User: How can an antibody grip a surface where charged side chains surround small hydrophobic patches? My target is a Kribbella polyketide cyclase/dehydrase/lipid transport protein, or possibly one domain of it.

Target: MQQKVYCASAAGDVYRAVSTVLGRERFWAESAPESGGAISFVLADGRTDTSPLEEAVPDRRYQLRYFGRRLTFTFTPADPGTDLTVDFDDPADAPEFVSLLLRLKASVDFGVDLRNHDAARSTSYADS

Starting Fv: VH: EVQLQQSGPELVKPGASVKISCKASGYTFTYKYINWMKQSPEKSLEWIGEIIAILDTTTDNQKFKAKATLTVDKSSSTAYMQLKSLTSEDSAVYYCARGSPEYWGQGTSVTVSS VL: DIVLTQSPASLAVSLGQRATISCRASESFGFGGPVDLQWYQQKPGQPPKVLIYAVSLRNSGVPARFSGSGSGTDFSLNIHPVEEDDIAMYFCQQYGEYSITFGGGTKLEIK

The two are predicted to dock like this:
Amino acid sequence: MQQKVYCASAAGDVYRAVSTVLGRERFWAESAPESGGAISFVLADGRTDTSPLEEAVPDRRYQLRYFGRRLTFTFTPADPGTDLTVDFDDPADAPEFVSLLLRLKASVDFGVDLRNHDAARSTSYADS
Amino acid sequence: EVQLQQSGPELVKPGASVKISCKASGYTFTYKYINWMKQSPEKSLEWIGEIIAILDTTTDNQKFKAKATLTVDKSSSTAYMQLKSLTSEDSAVYYCARGSPEYWGQGTSVTVSS
Amino acid sequence: DIVLTQSPASLAVSLGQRATISCRASESFGFGGPVDLQWYQQKPGQPPKVLIYAVSLRNSGVPARFSGSGSGTDFSLNIHPVEEDDIAMYFCQQYGEYSITFGGGTKLEIK
């Protein structure tokens, strides 16, 4: 299953927003540091996972096993900007990963965090 | 309105211990790392370690492993750093900071003198 | 640990001109790993504040006159145009797999 968005930002900037701890913490997770080849996620609903990093090709591809699910980001220069693609196995996960892509676009292109940051609004909210 | 409020200045004698507090508000304390830094009078910054309550984990800079102990109190949303066996080389401003790091407390001055 | 060497230690720049601060790492960040290099501003009597993260991404609320760039072991912070409010210490920092390290700092003044 593949989902795609256009980012006005350069591929290197979008890649580093995904591949760095402060980048991930701007749109993806409450905490997401990397150690020992894995990312330690803490999500807004309190779920945690040590998600192994499977592949990192600078400015081009970033792949991890996110909460047991394979998740691959591809960053393709679009002159200008970047075509940002995510690949994942289960089509039922598409709402989650479309939300994640739009949060990433908002973060890199506009410096905006779309998350509600409200513990009472985590379970059934797409913007958690 | 994220705040990290550190305890006040400490003037202590060589060999003593001190415990610095860092009270957090305005976010879910247990979900984010608290990092500790030392800033020497010459302005150099050094990382001491990090702690995150939800994972019950710490990571320490080896240089400070015998010097500093990091703890948290979840019920008061407060992080602590205890410095022991103080010498004049420990005189510095100590910061707590949220995240990796992204938001810093106001700093705590520690002065070790006889 | 990765040693970060900043230059110059001190910089005086006229209002409206360009200030460039260099940060050199003793080795490349991780084989295939993320480039987690940040820039901080520290005004007198205040804690540091993040300006730039992940080499080139501006933190929320940071003016566009601040920009970061670099690759490999060589990174820079640019301030253009320099304004009076920019008088501060500037530090680079890396977030490594096993450690966080800081550059020695650069003092920016208006001449």

Expert: It has to cover those patches without stranding the charges. Here VL lies over the helical stretches between target D13 and R26, while VH reaches the strands around target E30 and V42. All structures and outcomes here are computed predictions, with no binding measured. Numbering is sequential along each chain; binder residues carry VH or VL, and the rest are the target's.

User: What happens in a trial of VL Q38V and L57K?

Expert: Predicted affinity falls. VL V38 only grazes L22, which the glutamine rested against. In CDR-L2, VL K57 gives up leucine's packing on D13 and A17 for a hydrogen bond to the V108 backbone. Either loss could matter, and the starting design stays.

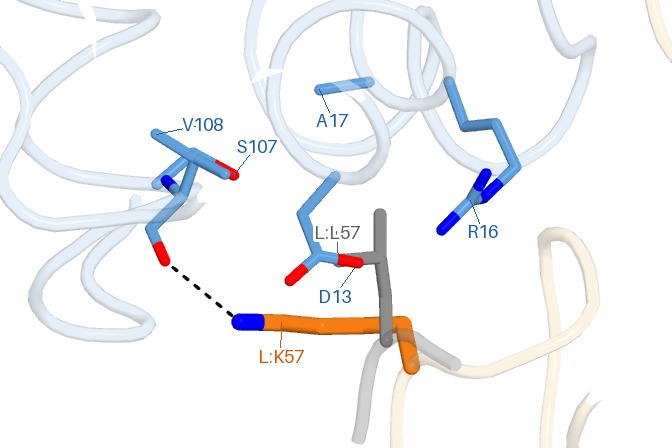
VL L57K near target D13, A17 and V108, with the old side chain gray, the new one orange and target residues blue. The close-ups each come from a single predicted structure, whose polar contacts are dashed; a bond that most other predictions lack is treated as absent in the text.

User: And VL G32Y with Y95F?

Expert: The pair underperforms in silico. VL Y32 adds contact with G37 and L53, and VL F95 still covers V21 and P33 as tyrosine did. These contacts don't explain the decline.

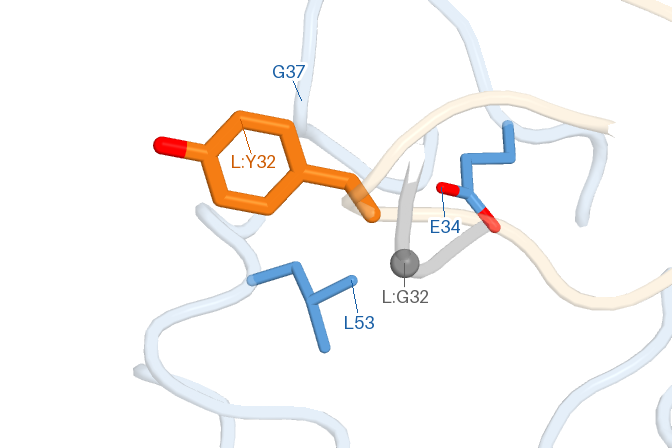
VL G32Y near target E34, G37 and L53, with the old binder overlaid on the new pose.

User: What about VH I52L and VL V35P?

Expert: The modelled interaction gets stronger, making this the best design so far. In CDR-H2, VH L52 settles against S31, which isoleucine only brushed. VL P35 hardly meets the target, but proline may shape CDR-L1, where VL F31 now reaches V21 and E34. Neither edit can take sole credit.

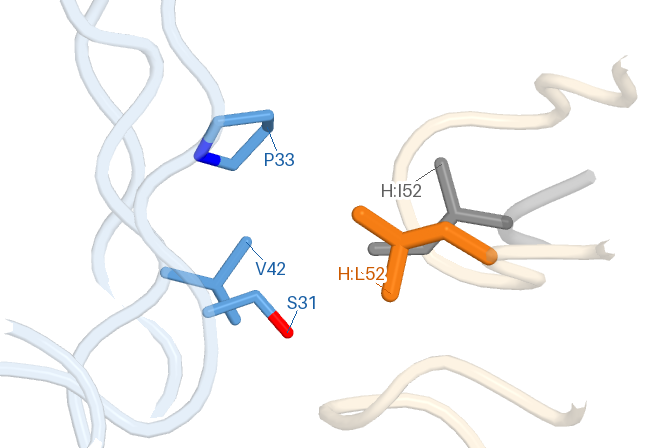
VH I52L near target S31, P33 and V42.

User: From there, what do VL Y53F, S56E and L57I do?

Expert: Predicted affinity falls sharply. VL S56 hydrogen-bonded to both D13 and R16; glutamate forms a salt bridge with R16 but brings negative charge close to D13. A small hydroxyl probably suits this mixed pair better. Framework residue VL F53 also loses G23, and VL I57 leaves D13 and A17.

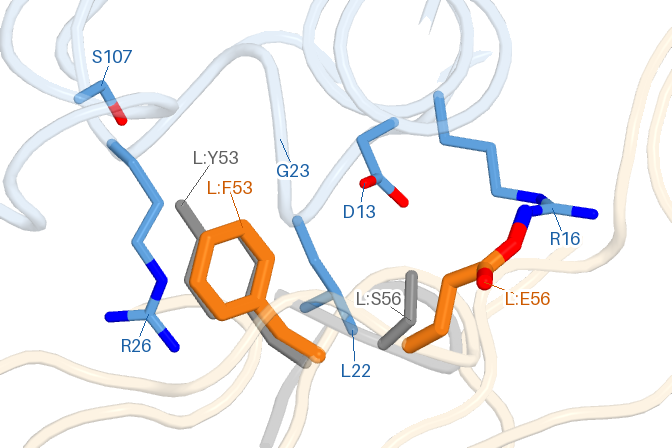
VL Y53F and S56E near target D13, R16, L22 and R26.

User: How do VL L37V, Y53M and L57Y fare?

Expert: They underperform badly in silico. VL Y53 lay across L22, G23 and R26, whereas methionine makes only glancing contact. VL Y57 abandons D13 and A17, and VL V37 loses a faint touch on L22. Thinner packing along the helices is a plausible cause.

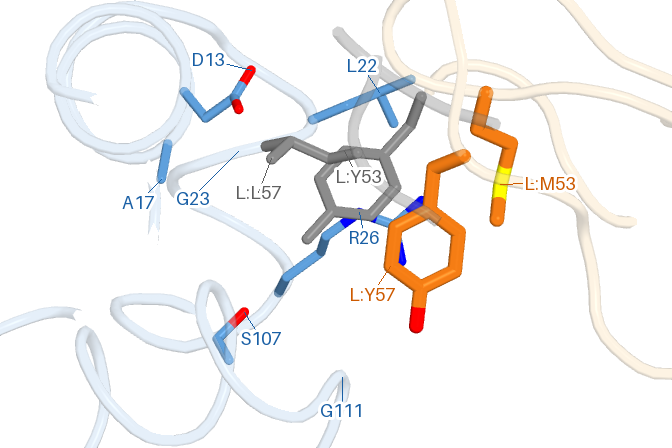
VL L57Y and Y53M near target D13, A17, L22 and R26.

User: What if the edits are VH Y31R and VL E97D?

Expert: The modelled interaction gets much weaker. In CDR-H1, VH R31 keeps tyrosine's contacts with E30, V42, A44 and G46 and adds a hydrogen bond to the A44 backbone. VL D97, previously a marginal contact, bonds to S35. Those gains leave the drop unexplained, though a flat ring may cover this patch better than a flexible, charged chain.

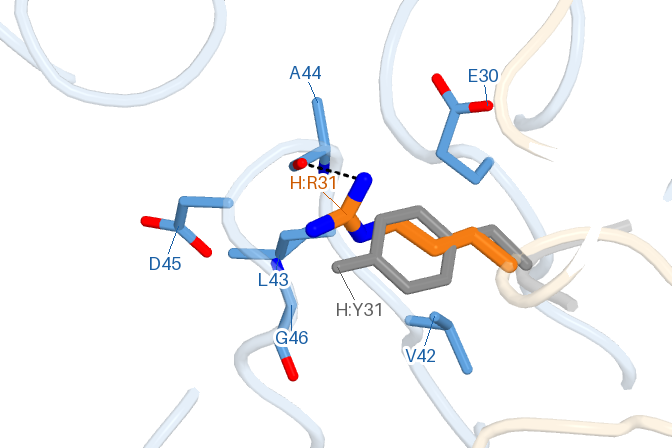
VH Y31R near target E30, V42, A44 and G46.

User: And VH Y31R alongside VH K32Y and VL S60T?

Expert: Predicted affinity falls steeply. VH Y32 hydrogen-bonds to E30 but cannot replace lysine's salt bridge, and VH R31 loses G46. VL T60 keeps serine's bond to the G111 backbone. Both trials with this arginine do poorly, which casts suspicion on it without isolating it.

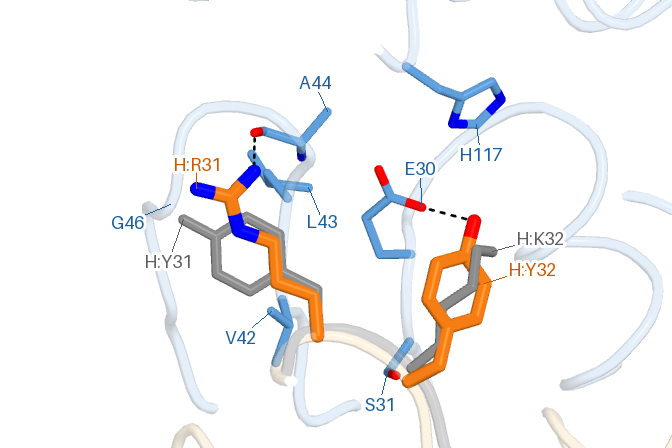
VH Y31R and K32Y near target E30, S31, V42 and A44.

User: What comes of VH I54V with VL L57R?

Expert: A much weaker modelled interaction. VH V54 still contacts V42, but VL R57 leaves D13 and A17 for V108 and the S107 backbone, much as lysine did. The salt bridge from VH K32 to E30 also disappears, so the cost may be spread across both chains.

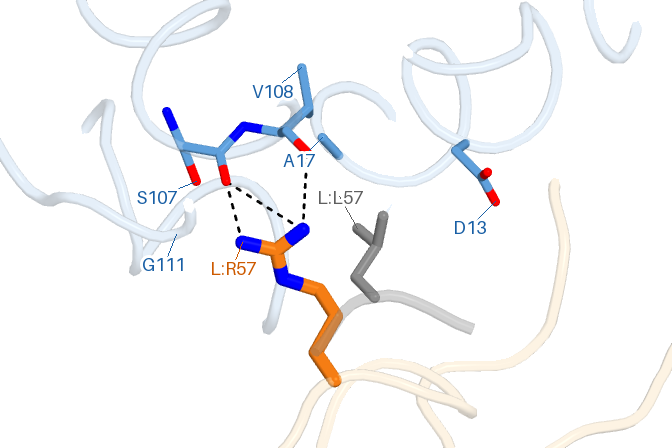
VL L57R near target D13, A17, S107 and V108.

User: How about VH Y31N and VL F31G?

Expert: This design underperforms in silico. VH N31 hydrogen-bonds to the L43 and A44 backbone but no longer packs against A44 and G46, while VL G31 loses the ring's contacts with V21 and E34. The E30 salt bridge goes too. The new polar bonds apparently don't compensate.

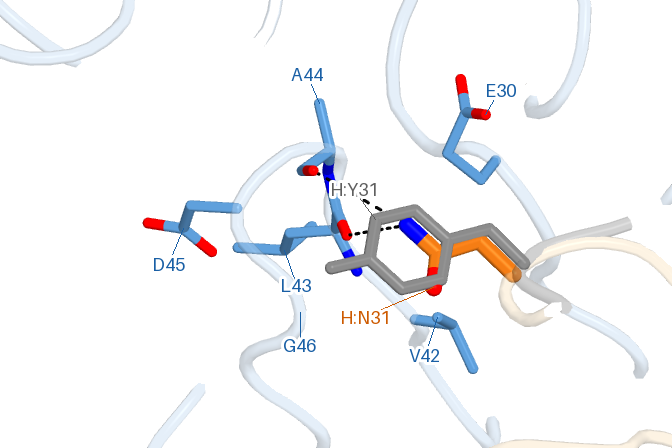
VH Y31N near target V42, L43, A44 and G46.

User: What do VH Y33Q and VL P34G give?

Expert: Predicted affinity rises, and both edits join the best design so far. VH Q33 only skims the surface where tyrosine rested on P33, and VH L52 takes up that contact. VL G34 trades proline's packing on Y15, R16, S19 and T20 for a backbone hydrogen bond to S19. VH E102 also gains a salt bridge to R26. A more flexible CDR-L1 may let the interface settle.

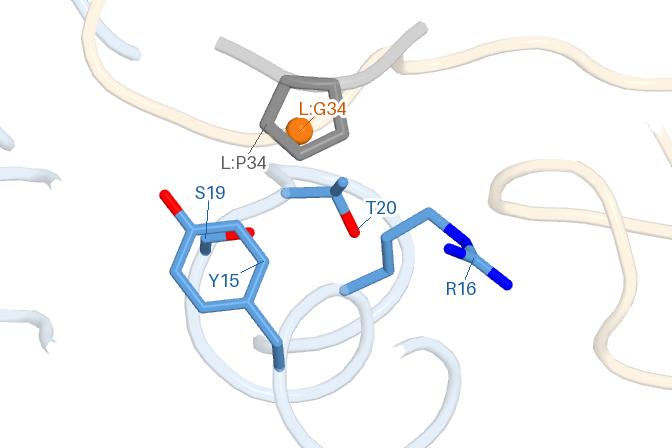
VL P34G near target Y15, R16, S19 and T20.

User: On that background, what about VH S100A with VL F31G and Y95R?

Expert: Together they outperform the best design so far in silico and are carried forward. In CDR-H3, VH A100 contacts V21 as well as L22 and bonds to E25 through its backbone; a methyl plausibly suits that hydrophobic pair. VL R95 retains tyrosine's contact with V21. VL F31 was by now only grazing E34, so glycine may cost little, and VL G32 and G33 gain backbone bonds to E34 and Y15. The individual contributions remain unknown.

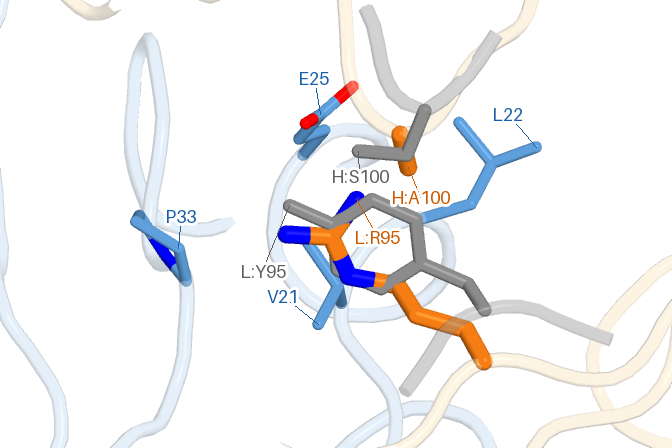
VH S100A and VL Y95R near target V21, L22, E25 and P33.

User: What happens with VL Y53H and Y98A?

Expert: Predicted affinity is essentially unchanged, so neither is adopted. VL H53 keeps a ring against L22 and R26, though it loses G23. VL A98 gives up tyrosine's contacts with S35 and G36, suggesting those are dispensable, unless the edits offset each other.

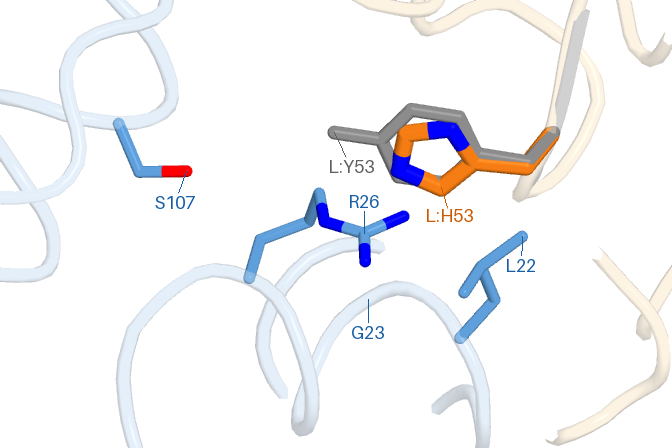
VL Y53H near target L22, G23 and R26.

User: And VL Y53K with L57F?

Expert: The modelled interaction gets weaker. VL F57 keeps D13 and A17 and adds R16, R26 and V108. However, VL K53 retains only R26, and VH A100 and E102 both lose L22. Uncovering that leucine may outweigh the phenylalanine's extra reach.

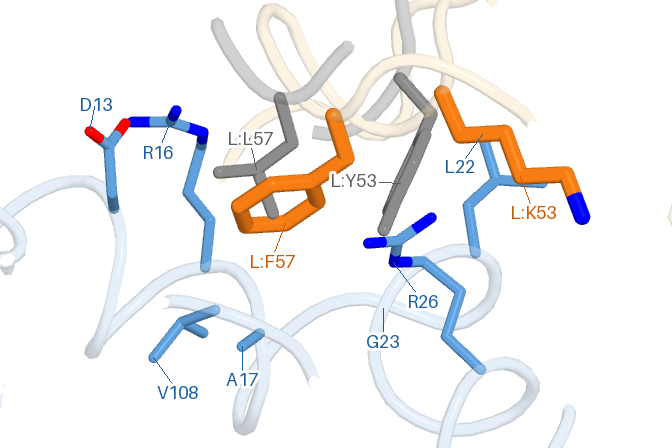
VL L57F and Y53K near target D13, A17, L22 and R26.

User: What about VL G31F and Y53R?

Expert: Predicted affinity falls a long way. VL R53 puts positive charge beside R26 and loses L22 and G23, while VH A100 comes away from V21 and L22. The restored VL F31 reaches G37 and L53. Repulsion and lost hydrophobic cover are likely contributors.

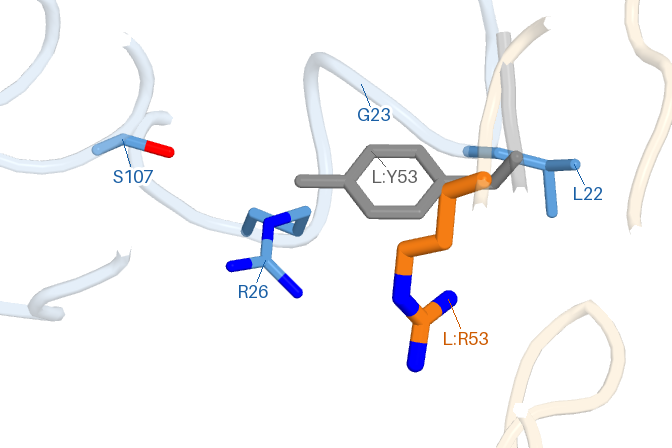
VL Y53R near target L22, G23 and R26.

User: How do VH L52M and E102Q do with VL G33W?

Expert: The combination underperforms in silico. VH Q102 still touches R26 but loses the salt bridge, and VH M52 shifts from P33 to V42. VL W33 spreads over E34, G37, A38, I39 and L53, while VL G32 loses its bond to E34. The added bulk seemingly doesn't repay these losses.

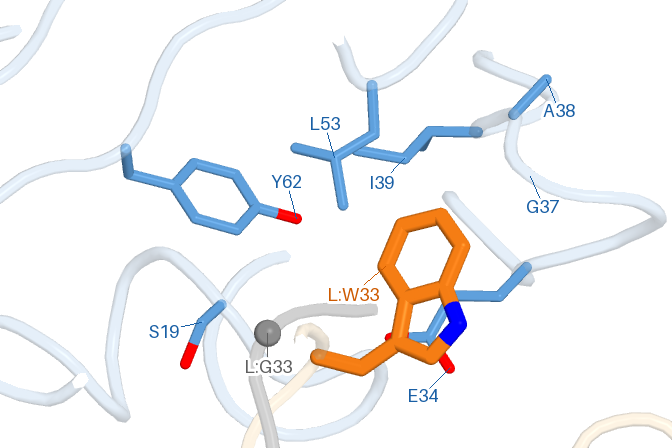
VL G33W near target E34, G37, I39 and L53.

User: Which design comes out best overall?

Expert: The one carrying VH Y33Q, I52L and S100A with VL F31G, P34G, V35P and Y95R. Its predicted affinity is far above the start's, and its interface is confidently modelled.

Final Fv: VH: EVQLQQSGPELVKPGASVKISCKASGYTFTYKQINWMKQSPEKSLEWIGEILAILDTTTDNQKFKAKATLTVDKSSSTAYMQLKSLTSEDSAVYYCARGAPEYWGQGTSVTVSS VL: DIVLTQSPASLAVSLGQRATISCRASESFGGGGGPDLQWYQQKPGQPPKVLIYAVSLRNSGVPARFSGSGSGTDFSLNIHPVEEDDIAMYFCQQRGEYSITFGGGTKLEIK

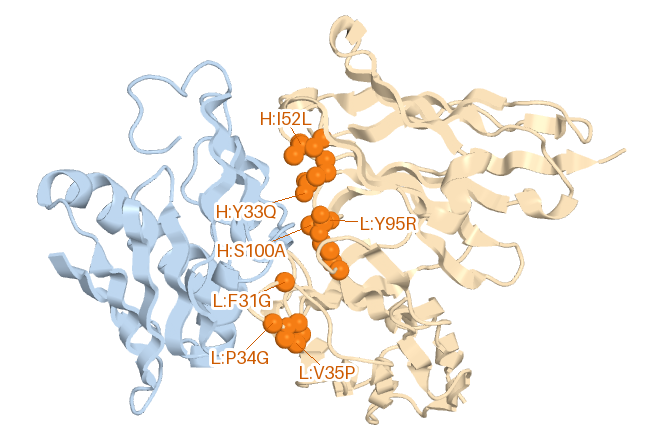
The final complex, with the target pale blue, the binder pale orange and side chains differing from the start as orange spheres.

User: So what does this target want from a binder?

Expert: Since the edits came in groups, each preference is an inference. The predictions favor covering V21 and L22 with a small nonpolar residue at VH 100 and a polar aromatic ring at VL 53, tyrosine or perhaps histidine. Along the helix, they favor serine at VL 56 for D13 and R16, and leucine at VL 57 for D13 and A17. On the strands, they favor tyrosine at VH 31 and aliphatic side chains at VH 54 and 55 over V42, with VH K32 pairing with E30. VH E102 similarly pairs with R26, and a glycine-rich CDR-L1 offers backbone hydrogen bonds.

The predictions argue against positive charge at VL 53 or 57, an acid beside D13, replacing the VH 31 ring with arginine or asparagine, and adding bulky rings to CDR-L1 simply to touch more of the target.